Scientist: The target is the HTH-type transcriptional repressor BluR: MSGGERPRKSEQAFRTIGEVAEELGVAPHVLRFWETRFPQLRPLKRSGGRRYYRPEDVQLLREIRTLLYEEGFTIEGAKKHLKERRALARTEAAPAPDAASPHRQALLEEARRLRGLAAELRALLAAH

The starting nanobody, numbered sequentially along its chain, is: QGQLVESGGGLVQPGGSLRLSCADAGDTSSIVLMAWYRQAPGKERELVARIIRSGRTNYADFVKGRFTISRDNAKSTLYLQMNSLKPEDTAMYYCARRSPTPDMPDPIEYWGQGTRVTVSA

Colleague: Every structure and binding outcome here comes from computation, and none from experiment.

Scientist: What does the first step, T101E in the nanobody's CDR3, do?

Colleague: It is predicted to be damaging, so the starting design remains the current lead. Neither version can be placed reliably on BluR, which leaves no contacts to explain why glutamate fares worse.

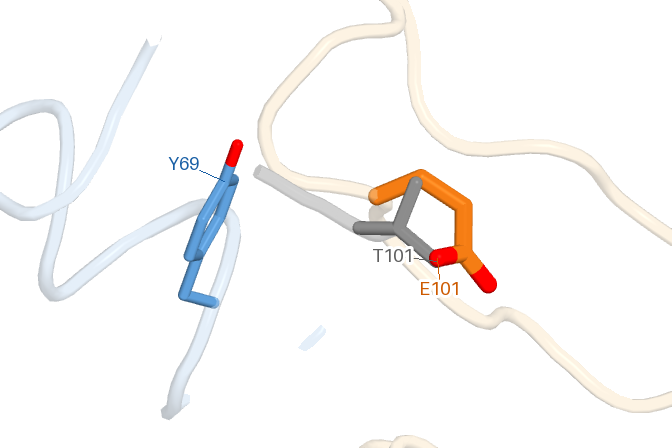
T101E is shown near target Y69, with the old side chain gray, the new one orange and the target's residue blue. The close-ups each come from a single predicted structure, whose polar contacts are dashed; the discussion ignores those that don't recur across predictions.

Scientist: What about P100L, next door?

Colleague: That is predicted to stabilize the complex greatly, and it is carried forward. The nanobody now has a well-defined position, with L100 against target L68 and Y69. Leucine plausibly suits these hydrophobic helix residues, and removing proline may also free the loop's backbone.

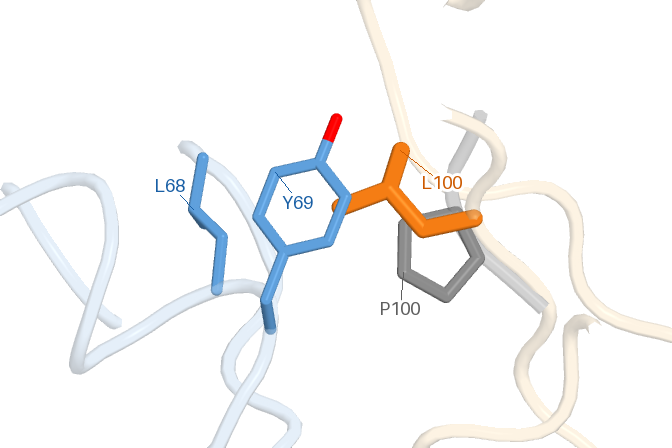
P100L is shown with target L68 and Y69, the old binder overlaid on the new pose.

Scientist: And R98F, also in CDR3?

Colleague: The prediction is severely damaging, so arginine stays. R98 hydrogen-bonds to the backbone of target G72 and rests against target T74. Phenylalanine's side chain cannot donate that bond, which may be why the variant has no dependable binding position.

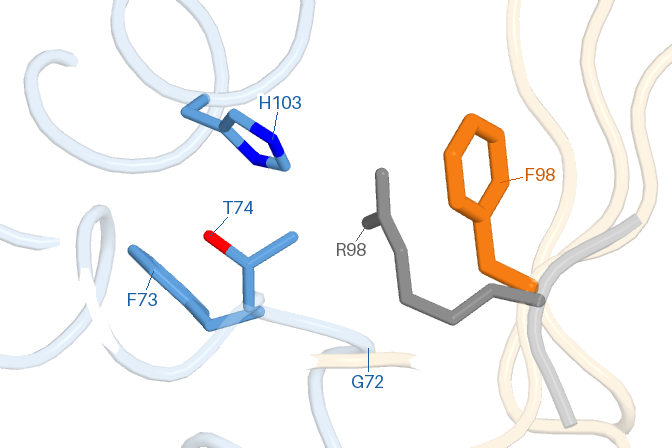
R98F is overlaid on the earlier pose, with target G72, F73, T74 and H103.

Scientist: How does N58S in CDR2 fare?

Colleague: It is predicted to be advantageous and joins L100 in the current lead. The nanobody repositions, but neither asparagine nor the smaller serine touches BluR consistently, so the contacts don't explain the gain.

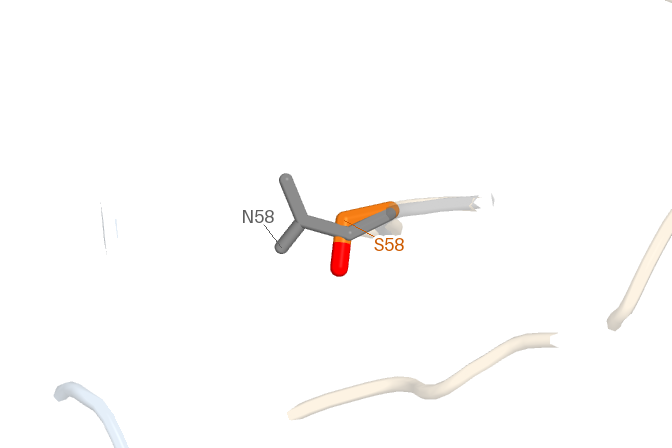
N58S is shown with the old binder overlaid on the new pose and no target residue near enough to draw.

Scientist: Back in CDR3, what happens with P105D?

Colleague: It is predicted to destabilize the complex sharply and is dropped. P105 lies against target F33, whereas the aspartate variant cannot be placed with confidence. A charged side chain is probably a poor replacement for proline's nonpolar ring beside an aromatic residue.

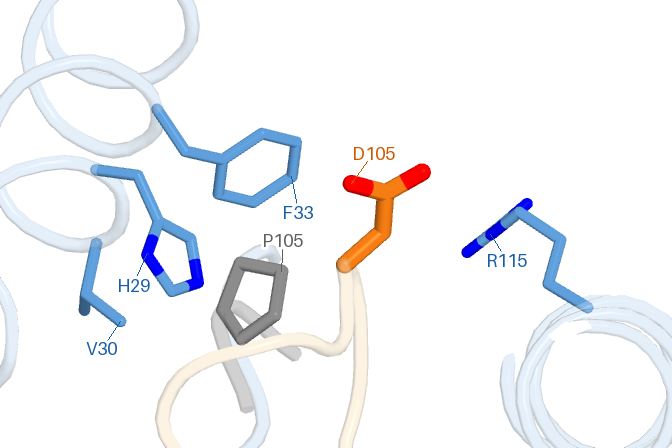
P105D is overlaid on the earlier pose, with target H29, V30, F33 and R115.

Scientist: What does R50F do in CDR2?

Colleague: It is predicted to be tolerated, with no real gain, so R50 remains. Arginine's hydrogen bond to the backbone of target E71 goes, and in a shifted pose both F50 and nanobody L33 meet target H128. The new packing may offset the lost bond.

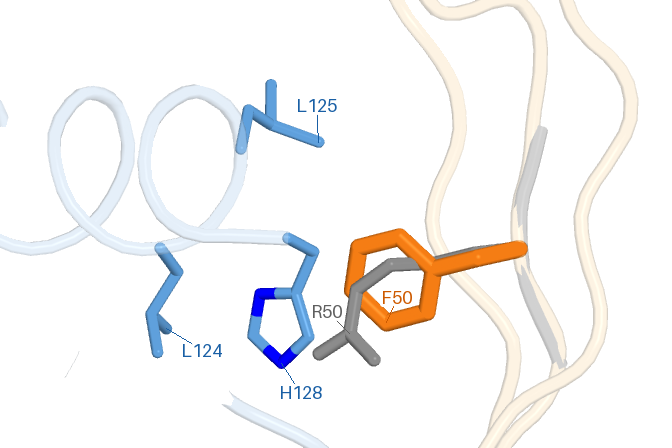
R50F is shown with target L124, L125 and H128, the old binder overlaid on the new pose.

Scientist: And an aromatic ring in CDR3, with T101F?

Colleague: Strong destabilization is predicted, and threonine stays. Both residues hydrogen-bond to target Y69 through their own backbone, so that contact doesn't account for the loss. The nanobody does move, perhaps to accommodate the bulky ring.

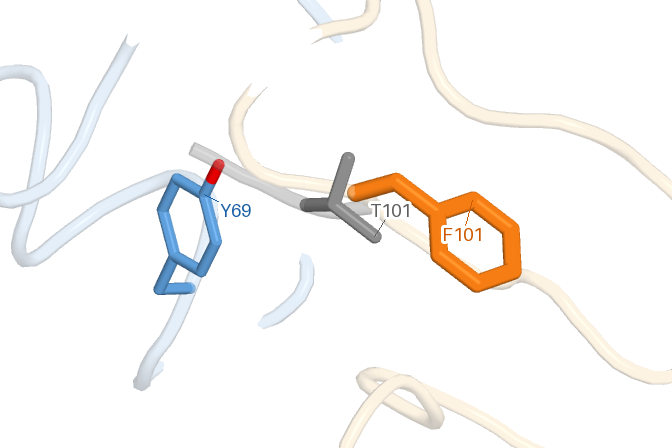
T101F is shown with target Y69, the old binder overlaid on the new pose.

Scientist: What comes of E109D, further along CDR3?

Colleague: This substitution is predicted to stabilize the complex and is kept. Glutamate only grazes target T74, and aspartate, with the same charge on a shorter chain, has no lasting contact. The pose changes, but no new interaction explains the benefit.

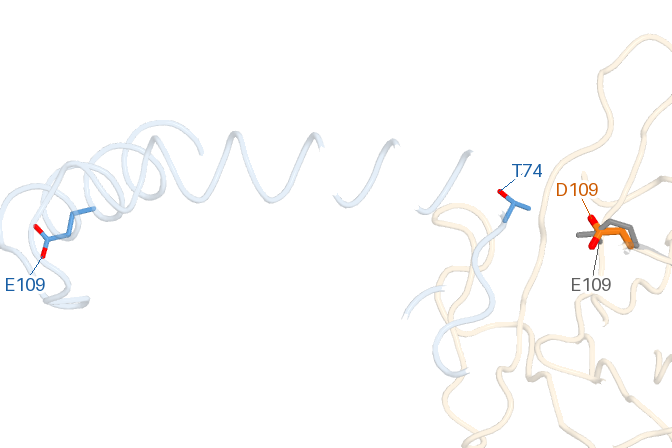
Nanobody E109D is shown with target T74 and the target's own E109.

Scientist: How about I52T in CDR2?

Colleague: That step is predicted to be damaging, so I52 is retained. Threonine still sits against target E71, as isoleucine does, but the nanobody shifts and its P105 loses a backbone hydrogen bond to target W34. The smaller, more polar residue may seat the whole interface less well.

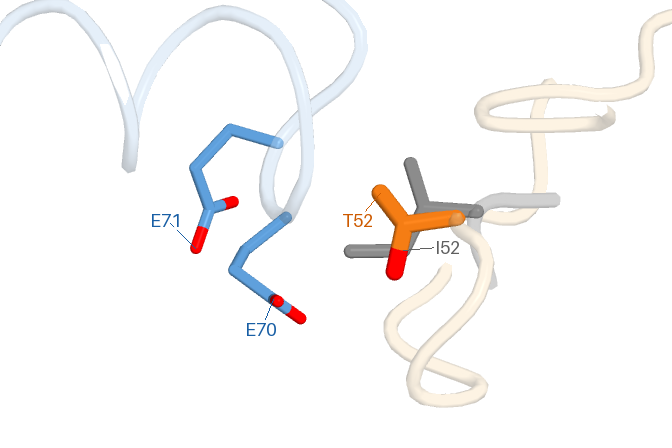
I52T is shown with target E70 and E71.

Scientist: What if L100G removes that CDR3 side chain?

Colleague: It is predicted to be highly damaging, and leucine stays. Where leucine covers target L68 and Y69, glycine just brushes Y69. As the pose moves, nanobody V32 loses contact with target G72. Nanobody M104 gains a backbone hydrogen bond to target Y69, apparently too little to replace the hydrophobic packing.

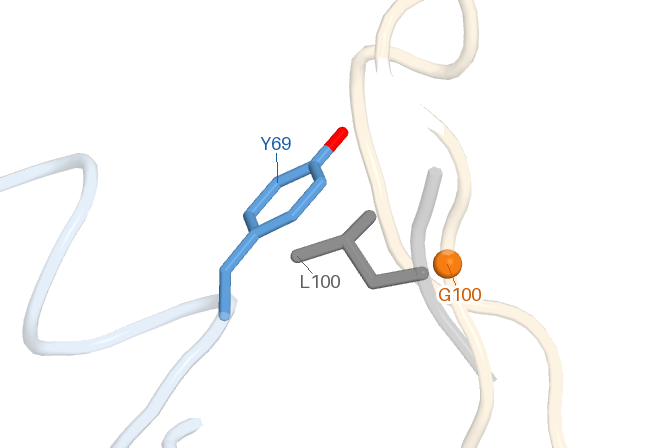
L100G is shown with target Y69, the old binder overlaid on the new pose.

Scientist: And I52R, putting a positive charge in CDR2?

Colleague: It is predicted to destabilize the complex, so the current lead stands. Arginine keeps the contact with target E71 and adds a hydrogen bond to its backbone. In the altered pose, nanobody R53 bonds to target Y69's backbone and touches target E70, while nanobody S54 pairs backbone to backbone with that glutamate. However, nanobody L33 leaves target G72, and the bond from nanobody P105 to target W34 disappears. Both substitutions at 52 lose that bond, suggesting that local gains may not repay a disturbed CDR3.

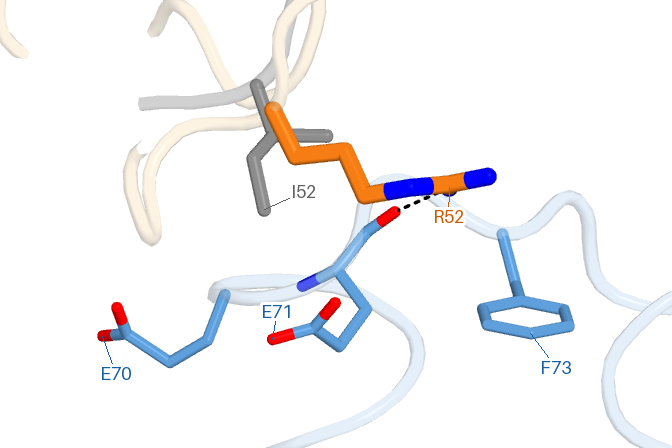
I52R is shown with target E70, E71 and F73.

Scientist: What does D106E do in CDR3?

Colleague: The prediction is advantageous, and E106 enters the current lead. Both acids lie against target F33 and I75, though the pose adjusts. Glutamate's extra methylene may fit those hydrophobic residues better while letting its charge reach solvent.

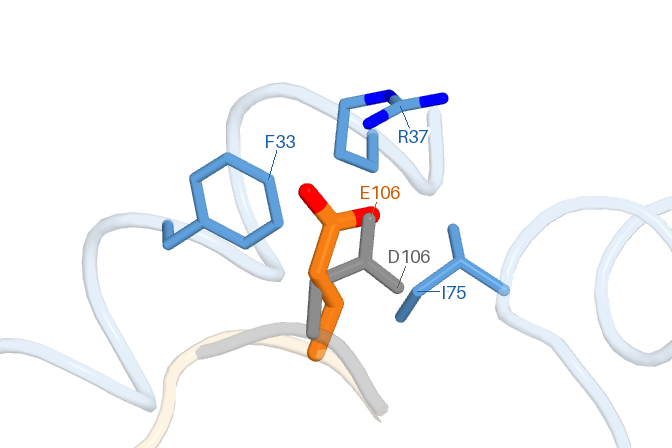
D106E is shown with target F33, R37 and I75.

Scientist: How does L100I, swapping isomers in CDR3, turn out?

Colleague: It is predicted to be damaging and is set aside. Isoleucine meets target L68 and Y69 just as leucine does, so the difference probably lies in shape. Branching nearer the backbone may fit this patch less snugly.

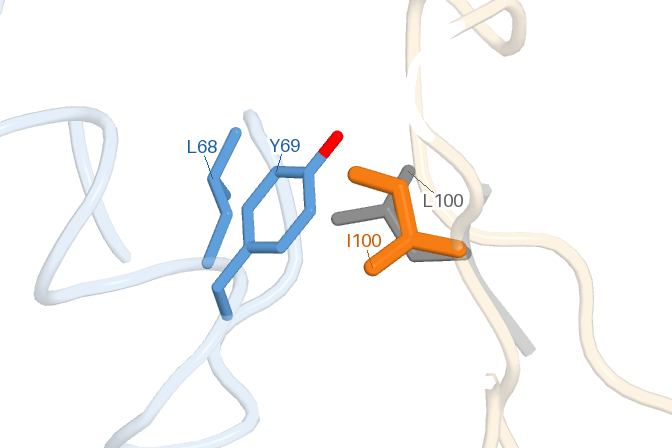
L100I is shown with target L68 and Y69.

Scientist: What about R98Q, a neutral polar residue in CDR3?

Colleague: A large destabilization is predicted, so R98 stays. In the current lead it hydrogen-bonds to the backbones of target G72 and H128 and touches target T74. With glutamine, no reliable pose emerges. Its amide can donate hydrogen bonds, but presumably lacks the necessary reach or charge.

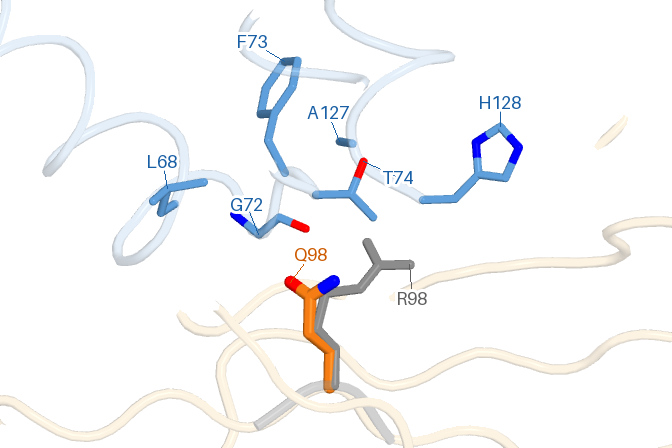
R98Q is overlaid on the earlier pose, with target L68, G72, F73, T74, A127 and H128.

Scientist: And S58Y in CDR2?

Colleague: Tyrosine is predicted to be tolerated, leaving things about level, so serine is kept. The pose moves, but neither residue holds a contact with BluR, which may explain why there is room for such different sizes.

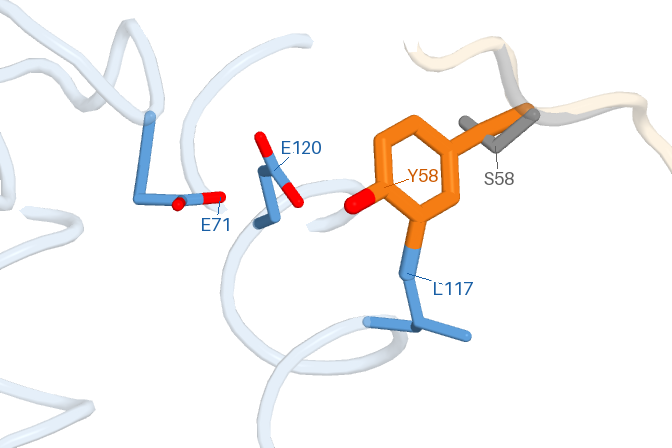
S58Y is shown with target E71, L117 and E120, the old binder overlaid on the new pose.

Scientist: What follows from P105T in CDR3?

Colleague: It is predicted to be very damaging and is discarded. Proline contacts target F33 and makes a backbone hydrogen bond to target W34, while threonine leaves the nanobody's placement uncertain. Since neutral threonine fails as aspartate does, the likely issue is losing proline's ring and its restraint on the loop.

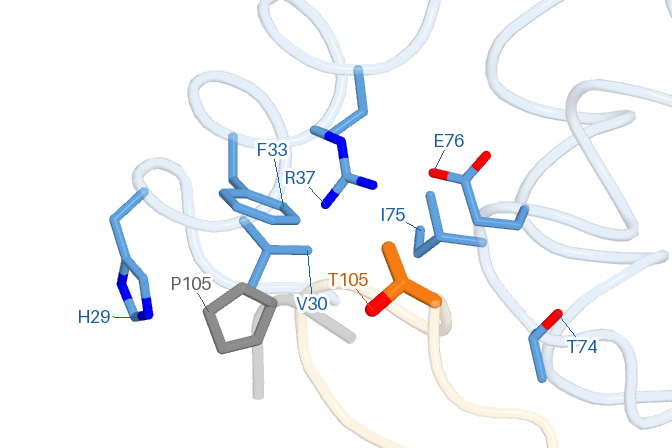
P105T is overlaid on the earlier pose, with target H29, V30, F33, R37, T74, I75 and E76.

Scientist: And R98K, exchanging basic residues in CDR3?

Colleague: Lysine is predicted to destabilize the complex greatly, and arginine remains. The pose shifts, and the bonds to the target backbone give way to glancing contacts with target G72, F73, T74, A127 and H128. Charge alone seems insufficient, and arginine's flat guanidinium group, with several hydrogen-bond donors, probably matters.

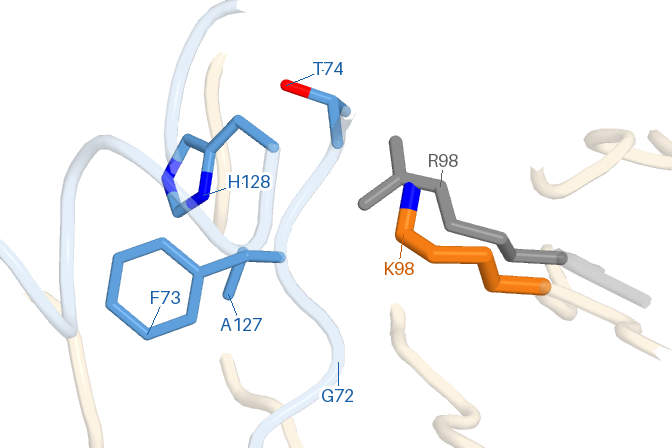
R98K is shown with target G72, F73, T74, A127 and H128.

Scientist: Which design comes out best overall?

Colleague: The one carrying N58S, P100L, D106E and E109D, predicted to form a far more stable complex than the start, with a confidently modelled interface: QGQLVESGGGLVQPGGSLRLSCADAGDTSSIVLMAWYRQAPGKERELVARIIRSGRTSYADFVKGRFTISRDNAKSTLYLQMNSLKPEDTAMYYCARRSLTPDMPEPIDYWGQGTRVTVSA

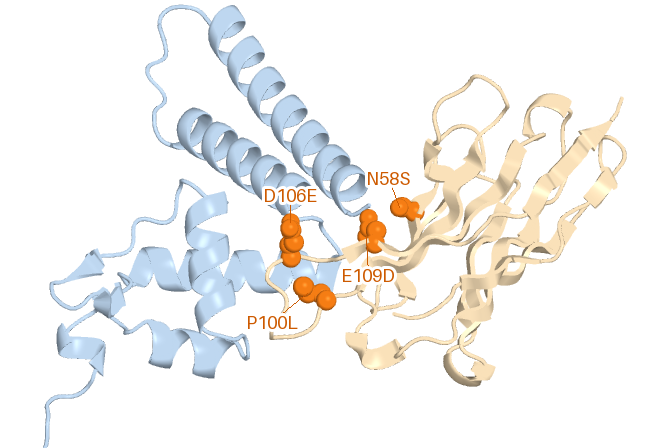
The whole final complex is shown with BluR pale blue, the nanobody pale orange and the side chains that differ from the start as orange spheres.

Scientist: So what does BluR want from a binder?

Colleague: The predictions favor an interface carried mainly by CDR3. They call for arginine at 98 to bond with the backbones of target G72 and H128, leucine at 100 against target L68 and Y69, and proline at 105 against target F33. At 106, glutamate is preferred to aspartate beside target F33 and I75. The backbones of nanobody T101, P102, D103 and P105 bond to target Y69, A27, H29 and W34 respectively, so loop shape probably matters too.

In support, CDR1's V32 and L33 cover target G72, with V32 also touching target Y69, and CDR2's R56 forms a salt bridge with target E71, although no step varies those three. Isoleucine is favored at 52, also against target E71. Serine at 58 and aspartate at 109 help without an evident contact, and positions 50 and 58 each tolerate an aromatic residue.

The predictions argue against replacing nanobody R98, even with lysine, or P105, against glycine or isoleucine at 100, against glutamate or phenylalanine at 101, and against threonine or arginine at 52.